Biochemist: A tyrosine in one of the target's loops meets both framework and CDR residues of this nanobody. The target is Cx9C motif-containing protein 4, a mitochondrial protein from Agaricomycotina.

Target sequence: MSLILLYFSACALQSCLNKHTYTPEKCSTHMRDLYQCCAEFYESTGDKGESTACPMPNVTRRWLKSHPPDAVK

Starting nanobody: QVQLVESGGGLVQPGGRLRLSCAASGFLSIFAVIQWYRQSPGTERELVAAILLITGTTDYGDSVKGRFTISRDNAKTTVYLEMNSLKPEDTATYYCSAVDMGTRYWGRGTQVTVSS

Predicted complex (target, then binder):
């Protein structure tokens, strides 16, 4: 995962949260996309990379495990 | 992991003002949204104000718009709710909440009572 894709995902989430500050759950797709980018970033760096846009490696993997793709509300 | 502690509640007369504080400890990401909710006995919890912590963008419920102001300190560790022109219907327990990357945290609440 390139840092460019991680940056775009972080910007997309921030933009969505600015638009939907009262209802941040509307940004769940952007949230999941960022988590996925963070997981790929950690895999490519052996959990040694750091980004202010990413939760810790174990938090990232745990969240994705509990929120599988295409989970409908 | 993240703890939120509200303070500043109390008893005020109608037309009065109060400022609530929410002190956050632990790690919040740059995507954290801080919200104030309130709840009166026998009612559902009502969202009254929200702030995107990193940018300072705010939004408000219709019942408090123009009377309440949400803000944050420069260090972004404390969020405030300034409440002006208070009415008896503003009487409630006020809860600070943080939503960060899909995880929601709650404070224990602080009581606001508006009465003669």
């Amino acid at each position: 995962m390139s840092l460019i894709l991680l940056y775009f995902s972080a910007c997309a989430l921030q933009s969505c949260l600015n638009k939907h500050t009262y209802t941040p759950e509307k940004c769940s797709t952007h949230m999941r996309d960022l988590y996925q980018c963070c997981a790929e970033f950690y895999e490519s760096t052996g959990d040694k990379g750091e980004s202010t846009a990413c939760p810790m490696p174990n938090v990232t993997r745990r969240w994705l495990k509990s929120h599988p793709p295409d989970a409908v509300k | 992991q993240v703890q939120l502690v509200e303070s500043g509640g109390g008893l005020v007369q109608p037309g009065g003002r109060l400022r609530l504080s929410c002190a956050a400890s632990g790690f919040l990401s740059i995507f954290a949204v801080i919200q104030w909710y309130r709840q009166s006995p026998g009612t559902e919890r009502e969202l009254v104000a929200a702030i995107l912590l990193i940018t300072g963008t705010t939004d408000y419920g219709d019942s408090v718009k123009g009377r309440f102001t949400i803000s944050r300190d420069n260090a972004k560790t404390t969020v405030y709710l300034e409440m002006n022109s208070l009415k008896p219907e503003d009487t409630a327990t006020y809860y600070c909440s943080a939503v960060d990357m899909g995880t929601r945290y709650w404070g224990r609440g602080t009581q606001v009572t508006v009465s003669s």

How far can we trust what we see?

Structural biologist: All structures and binding effects here are computed, not measured. That tyrosine is Y22, numbering each chain sequentially, with no antibody scheme. Mutations are always in the nanobody, and each variant is compared with the template, the best design so far.

Biochemist: Take L28P+T55S. In CDR1, L28 has no steady contact; in CDR2, T55 packs against target Q14 and N18 and hydrogen-bonds to N18. Does the variant outperform the starting design?

Structural biologist: Yes, it is predicted to, and it becomes the template. S55 keeps the hydrogen bond, nanobody I54 picks up target Q14, and P28 grazes the target around P55. Proline may stiffen CDR1, but neither mutation can take the credit alone.

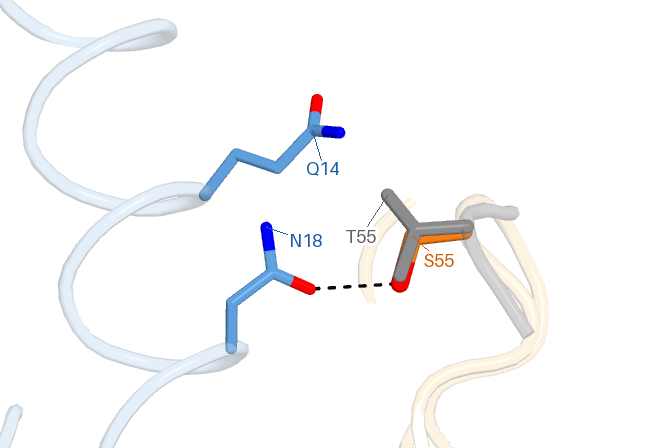
T55S beside target Q14 and N18, with the old side chain gray, the new one orange and target residues blue. Only one of the repeated predictions is pictured each time, with dashes for its possible hydrogen bonds; the description keeps to bonds found in a majority of the models.

Biochemist: In CDR2, S55 and T57 both hydrogen-bond to target N18, and T57 also packs against it. Does S55D+T57H bind more tightly?

Structural biologist: Yes, in the prediction, so both mutations carry forward. D55 hydrogen-bonds to target Q14 and N18, while H57 rests against N18 and bonds to its backbone. A carboxylate plausibly suits those two side-chain amides.

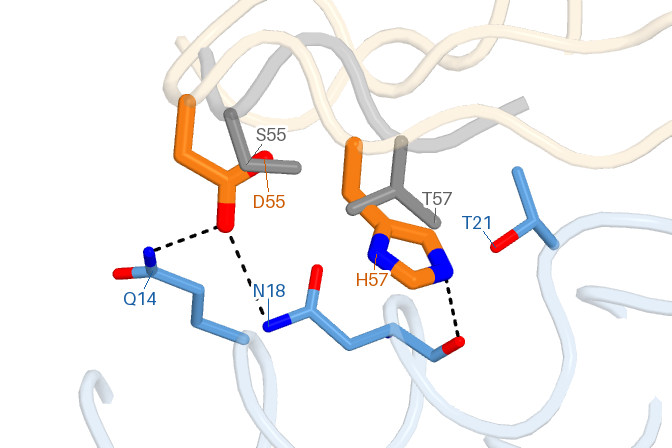
S55D and T57H with target Q14, N18 and T21.

Biochemist: M101 in CDR3 lies against target L13, M31, Y35 and W63, with a backbone hydrogen bond to W63. I claim M101L binds about equally. True or false?

Structural biologist: False; predicted binding is worse. Leucine keeps target M31 and Y35 and gains P55, but loses L13 and W63, and the backbone bond moves to Y35. Flexible, unbranched methionine probably fits this hydrophobic patch better.

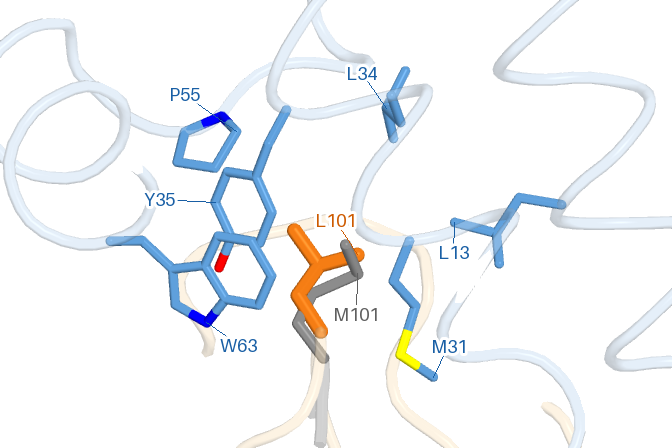
M101L among target L13, M31, Y35, P55 and W63.

Biochemist: In CDR1, F31 nestles against target A10, L13, L17 and L34, and Q35 hydrogen-bonds to the backbone of target T21 and Y22. Would F31H+Q35E disrupt binding?

Structural biologist: Yes, severely, by the prediction, and no reliable complex emerges. Histidine is polar for that leucine-rich surface, and glutamate lacks glutamine's hydrogen-bond donor. Either could be responsible.

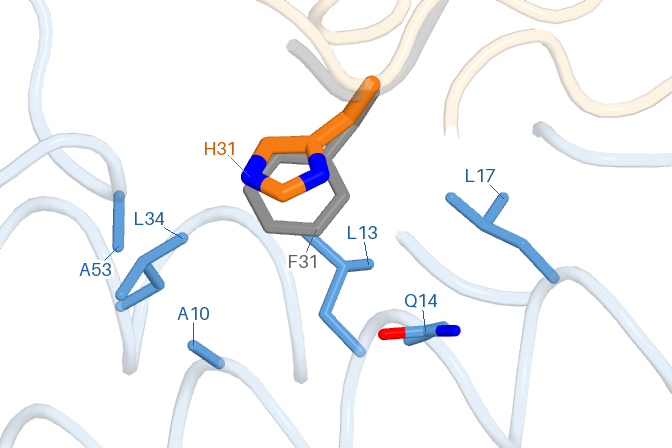
F31H overlaid on the template's pose, near target A10, L13, L17 and L34.

Biochemist: I30 in CDR1 just brushes target T52 and A53. If the template acquires I30Y, which way does binding move?

Structural biologist: Probably nowhere; the prediction stays flat, and we keep I30. Tyrosine settles against target T52, while nanobody M101 loses target L13 and M31. The ring seems to be accommodated without net benefit.

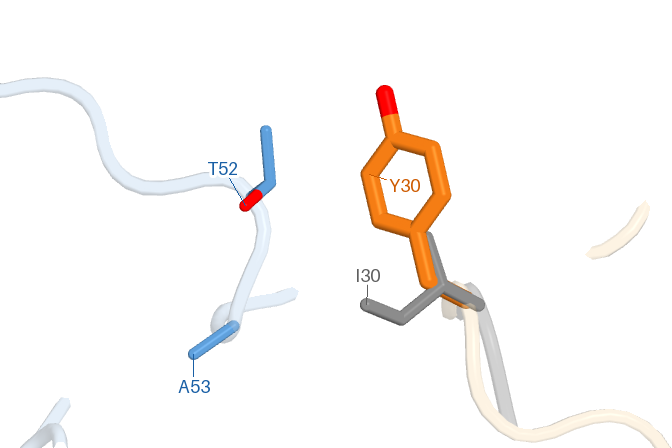
I30Y beside target T52 and A53.

Biochemist: H57L+M101I changes the histidine on target N18 and the methionine on the W63 patch. Harmful or helpful?

Structural biologist: Very harmful in the model, which cannot place the nanobody with confidence. Leucine cannot make histidine's hydrogen bond, and branched isoleucine may fit poorly where methionine did. Their effects cannot be separated.

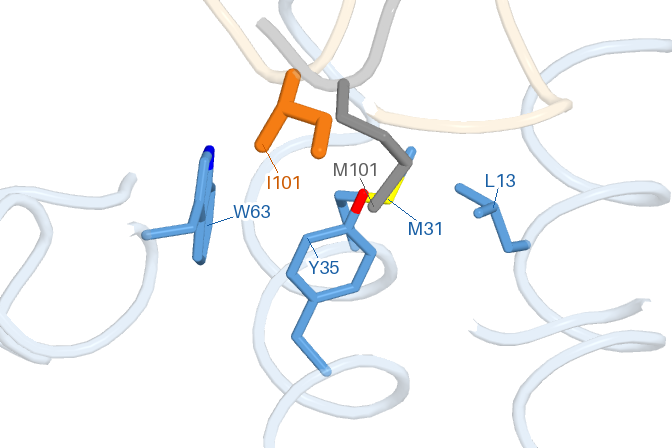
M101I with target L13, M31, Y35 and W63.

Biochemist: A50 in CDR2 sits against target T21 and Y22, and G102 in CDR3 grazes target M31. Does A50F+G102N outperform the template?

Structural biologist: No, it is predicted to fall far short, with no dependable binding mode. I suspect phenylalanine crowds the target's Y22 loop, though asparagine may contribute.

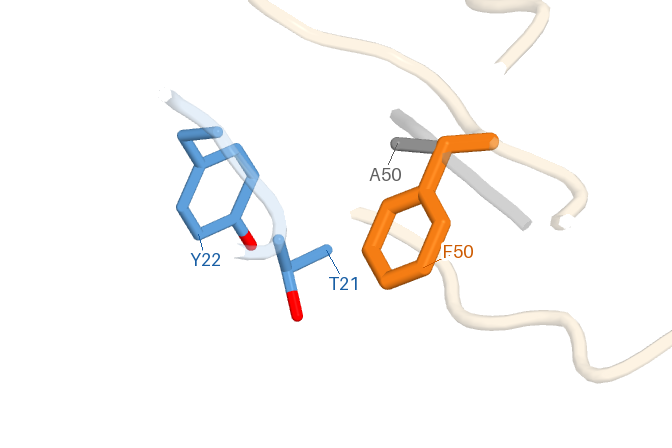
A50F facing target T21 and Y22.

Biochemist: H57 packs against target N18 and bonds to its backbone. Does H57S bind more tightly?

Structural biologist: No; computed binding is weaker. Serine still hydrogen-bonds to N18 but no longer packs against it. That suggests the ring's surface matters alongside its polarity.

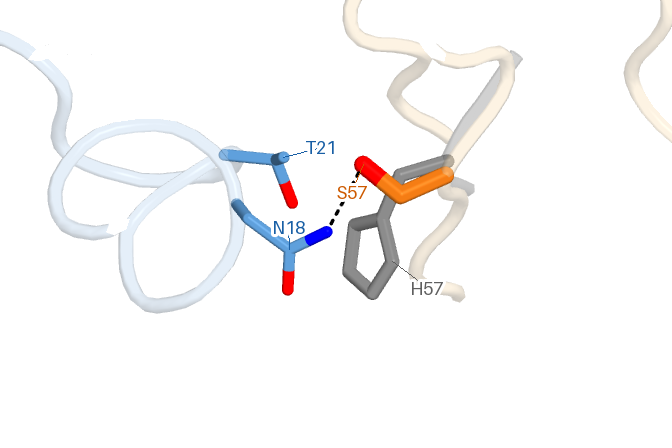
H57S near target N18 and T21.

Biochemist: D55 bonds to target Q14 and N18, and D59, also in CDR2, leans on target Y22. Suppose I say D55N+D59V binds about as well as the template?

Structural biologist: False; it is expected to bind worse. N55 holds only target N18. V59 contacts target T21 and Y22, but nanobody V48 loses its backbone bond to Y22. Either lost hydrogen bond could matter.

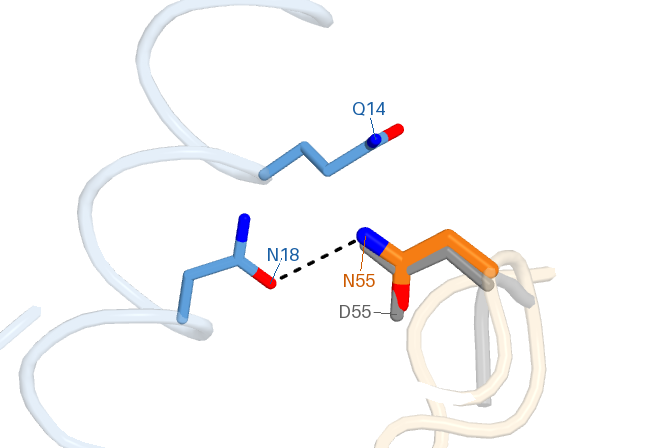
D55N with target Q14 and N18.

Biochemist: In CDR1, S29 lightly touches target Y35, and V33 rests on target T21. Would S29R+V33A disrupt the complex?

Structural biologist: Yes, the predicted loss is large, and no convincing arrangement is found. Alanine may leave a gap at T21, or arginine may be too bulky for its place in CDR1.

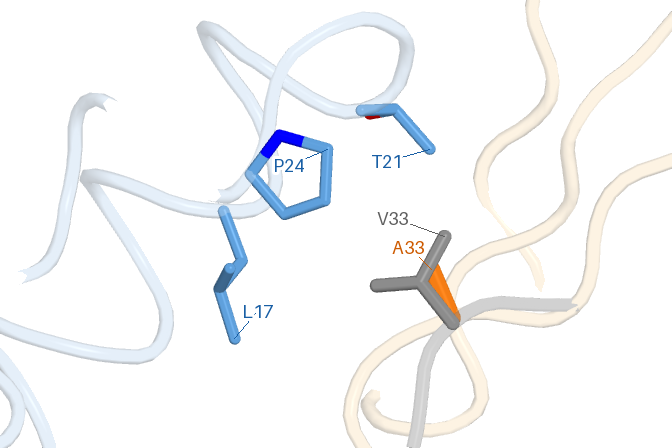
V33A overlaid on the template's pose, near target L17, T21 and P24.

Biochemist: P28 skims target P55 and V59, while I54 in CDR2 packs against target Q14. Where would P28T+I54G take binding?

Structural biologist: Sharply downward, the model suggests. T28 does pack against target P55, but G54 scarcely reaches Q14. Losing proline and adding glycine could loosen both loops, on top of removing isoleucine's contact surface.

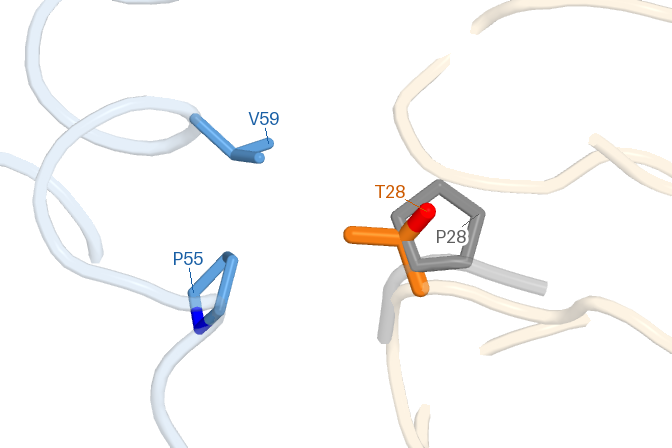
P28T near target P55 and V59.

Biochemist: I54P+H57Q alters CDR2's contacts with target Q14 and N18. Does it help or harm?

Structural biologist: The predicted harm is large, with no trustworthy placement on the target. Proline may distort the loop, and glutamine, although polar, lacks histidine's ring.

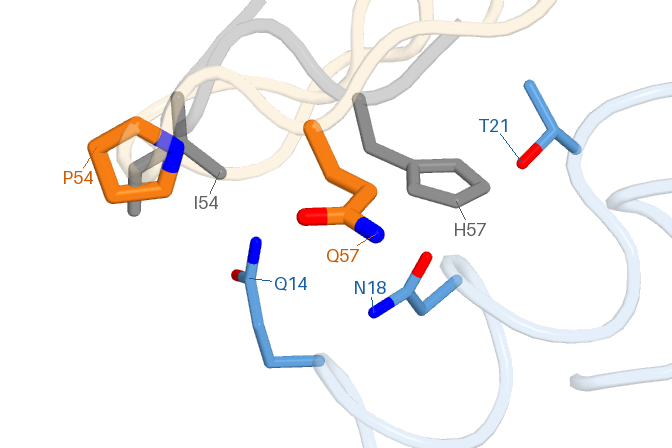
I54P and H57Q with target Q14, N18 and T21.

Biochemist: S29 makes only that glancing contact with target Y35. Does S29V alone outperform the template?

Structural biologist: No, it is predicted to do far worse. V29 has no steady contact, and nanobody M101 loses target W63, though other contacts appear. These shifts hardly explain so large a drop; serine may support CDR1's shape.

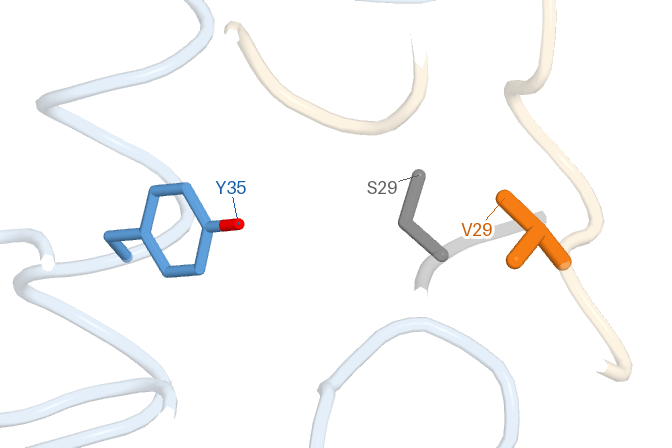
S29V beside target Y35.

Biochemist: In CDR2, L52 meets target L17, and D59 meets target Y22. Is binding tighter with L52F+D59N?

Structural biologist: No; it is modelled as much weaker, without a credible docked position. Phenylalanine may overfill the space beside L17, but losing aspartate's charge could also matter.

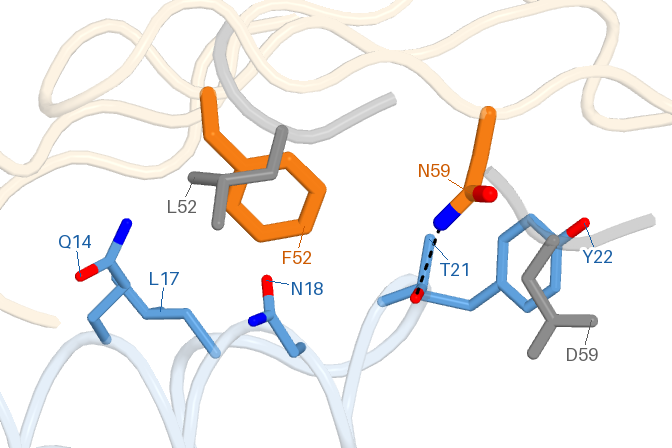
L52F and D59N near target L17, N18, T21 and Y22.

Biochemist: G102 in CDR3 hardly reaches target M31. True or false: G102L and the template bind about equally?

Structural biologist: False; the variant is predicted to bind far better and becomes the template. Leucine packs against target E25, S28, M31 and W63, while neighbouring M101 gives up target L13 and M31 and gains P55. Leucine likely buries hydrophobic surface that glycine left uncovered.

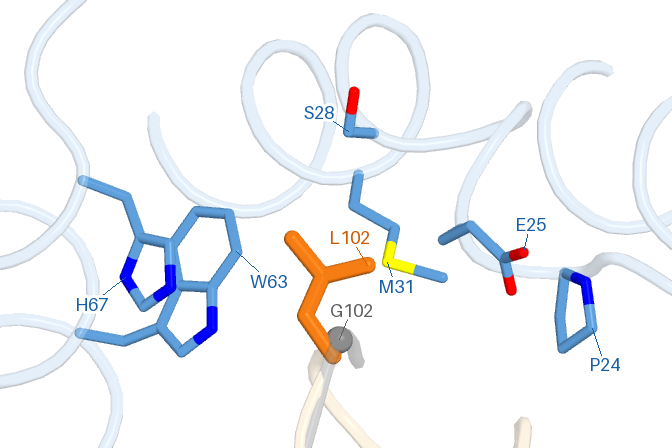
G102L among target E25, S28, M31 and W63.

Biochemist: Back to A50, against target T21 and Y22. Would A50H disrupt binding?

Structural biologist: Yes, heavily, according to the model. Histidine touches target T21 but loses Y22. Nanobody V33 loses target T21 and P24, and Q35 loses its bond to the Y22 backbone. As I suspected with phenylalanine, a ring seems too large here.

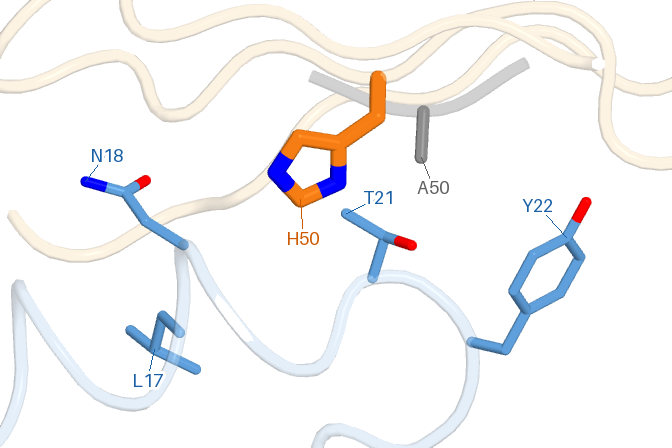
A50H with target L17, N18, T21 and Y22.

Biochemist: S29 brushes target Y35 and P55, and L52 lies against target L17. Which way would S29L+L52H move binding?

Structural biologist: Steeply downward, most likely, and the predicted position is unreliable. Histidine puts a polar ring into a leucine-to-leucine contact, but replacing S29 was costly by itself with valine, so either could be at fault.

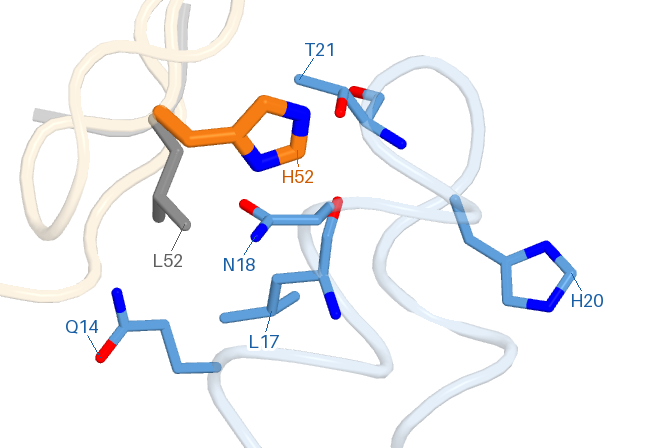
L52H overlaid on the template's pose, near target Q14, L17 and N18.

Biochemist: F31 covers target A10, L13, Q14, L17 and L34, and V99 in CDR3 rests on target P24. Is F31M+V99L harmful or helpful?

Structural biologist: Strongly harmful, as computed. Methionine keeps most of phenylalanine's partners but misses target L34. L99 adds target E25, while nanobody V33 and Q35 lose their hold on target T21. Methionine may fill the hydrophobic site less well, or leucine may nudge the neighbouring loop.

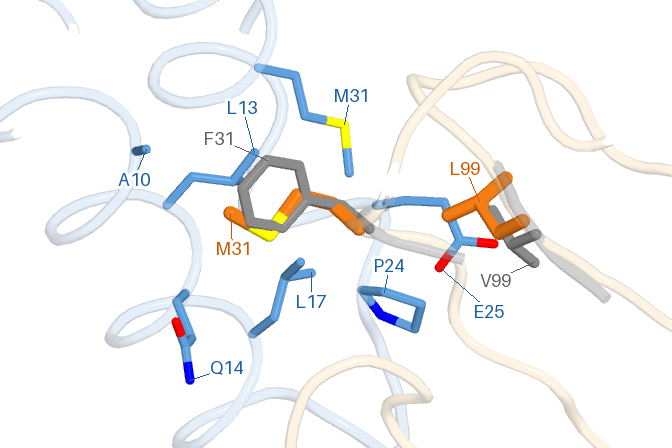
F31M and V99L with target A10, L13, L17, P24 and E25.

Biochemist: L52 contacts target L17, and D55 bonds to target Q14 and N18. Does L52R+D55T outperform the template?

Structural biologist: No, it is predicted to underperform badly, and no well-defined complex results. Arginine brings charge to a hydrophobic contact, and threonine may not bridge the two amides as aspartate does.

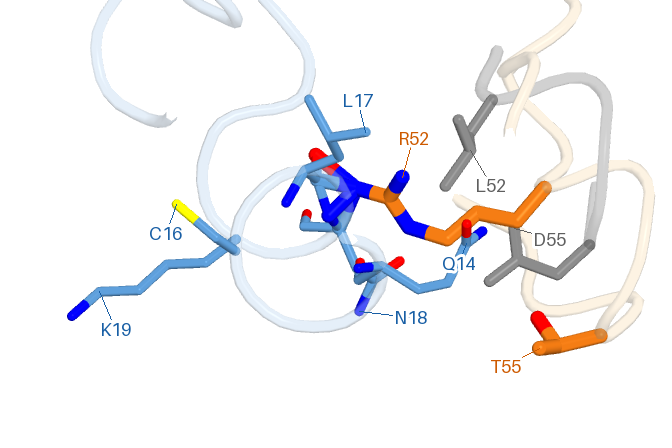
L52R and D55T near target Q14, L17 and N18.

Biochemist: Which design comes out best overall?

Structural biologist: The one carrying L28P+T55D+T57H+G102L relative to the start. Its predicted binding is far better than the starting nanobody's, and its interface is modelled with confidence.

Final nanobody: QVQLVESGGGLVQPGGRLRLSCAASGFPSIFAVIQWYRQSPGTERELVAAILLIDGHTDYGDSVKGRFTISRDNAKTTVYLEMNSLKPEDTATYYCSAVDMLTRYWGRGTQVTVSS

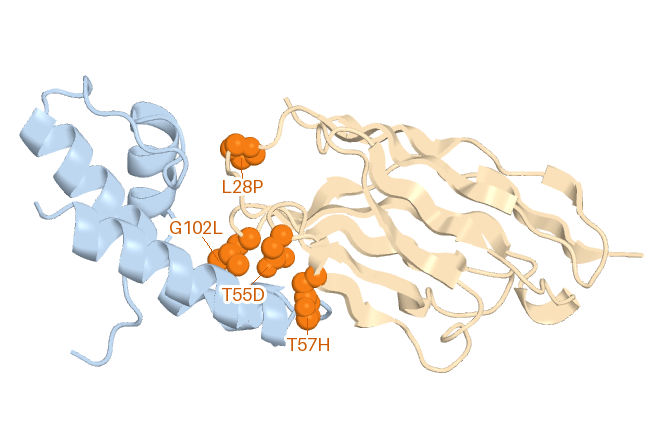
The final complex, with the target pale blue, the nanobody pale orange and side chains that differ from the start as orange spheres.

Biochemist: So what does this target want from a binder?

Structural biologist: The predictions favor hydrophobic side chains on its helices: F31 against target A10, L13, L17 and L34, L52 against target L17, flexible M101 against target Y35 and W63, and L102 against target M31 and W63. For target Q14 and N18, they favor hydrogen bonding with close packing, supplied by D55 and H57, with I54 alongside. The target's Y22 loop appears to want a snug fit, with small A50, V33 and D59 against it, Q35 bonding to its backbone, and the nanobody backbone at V48, Y60 and G61 bonding to Y22.

They argue against rings at nanobody position 50, branched side chains at 101, a small side chain at 57 and replacing S29, despite its slight contact. Keeping F31, L52 and I54 also looks prudent, though that evidence comes only from paired mutations.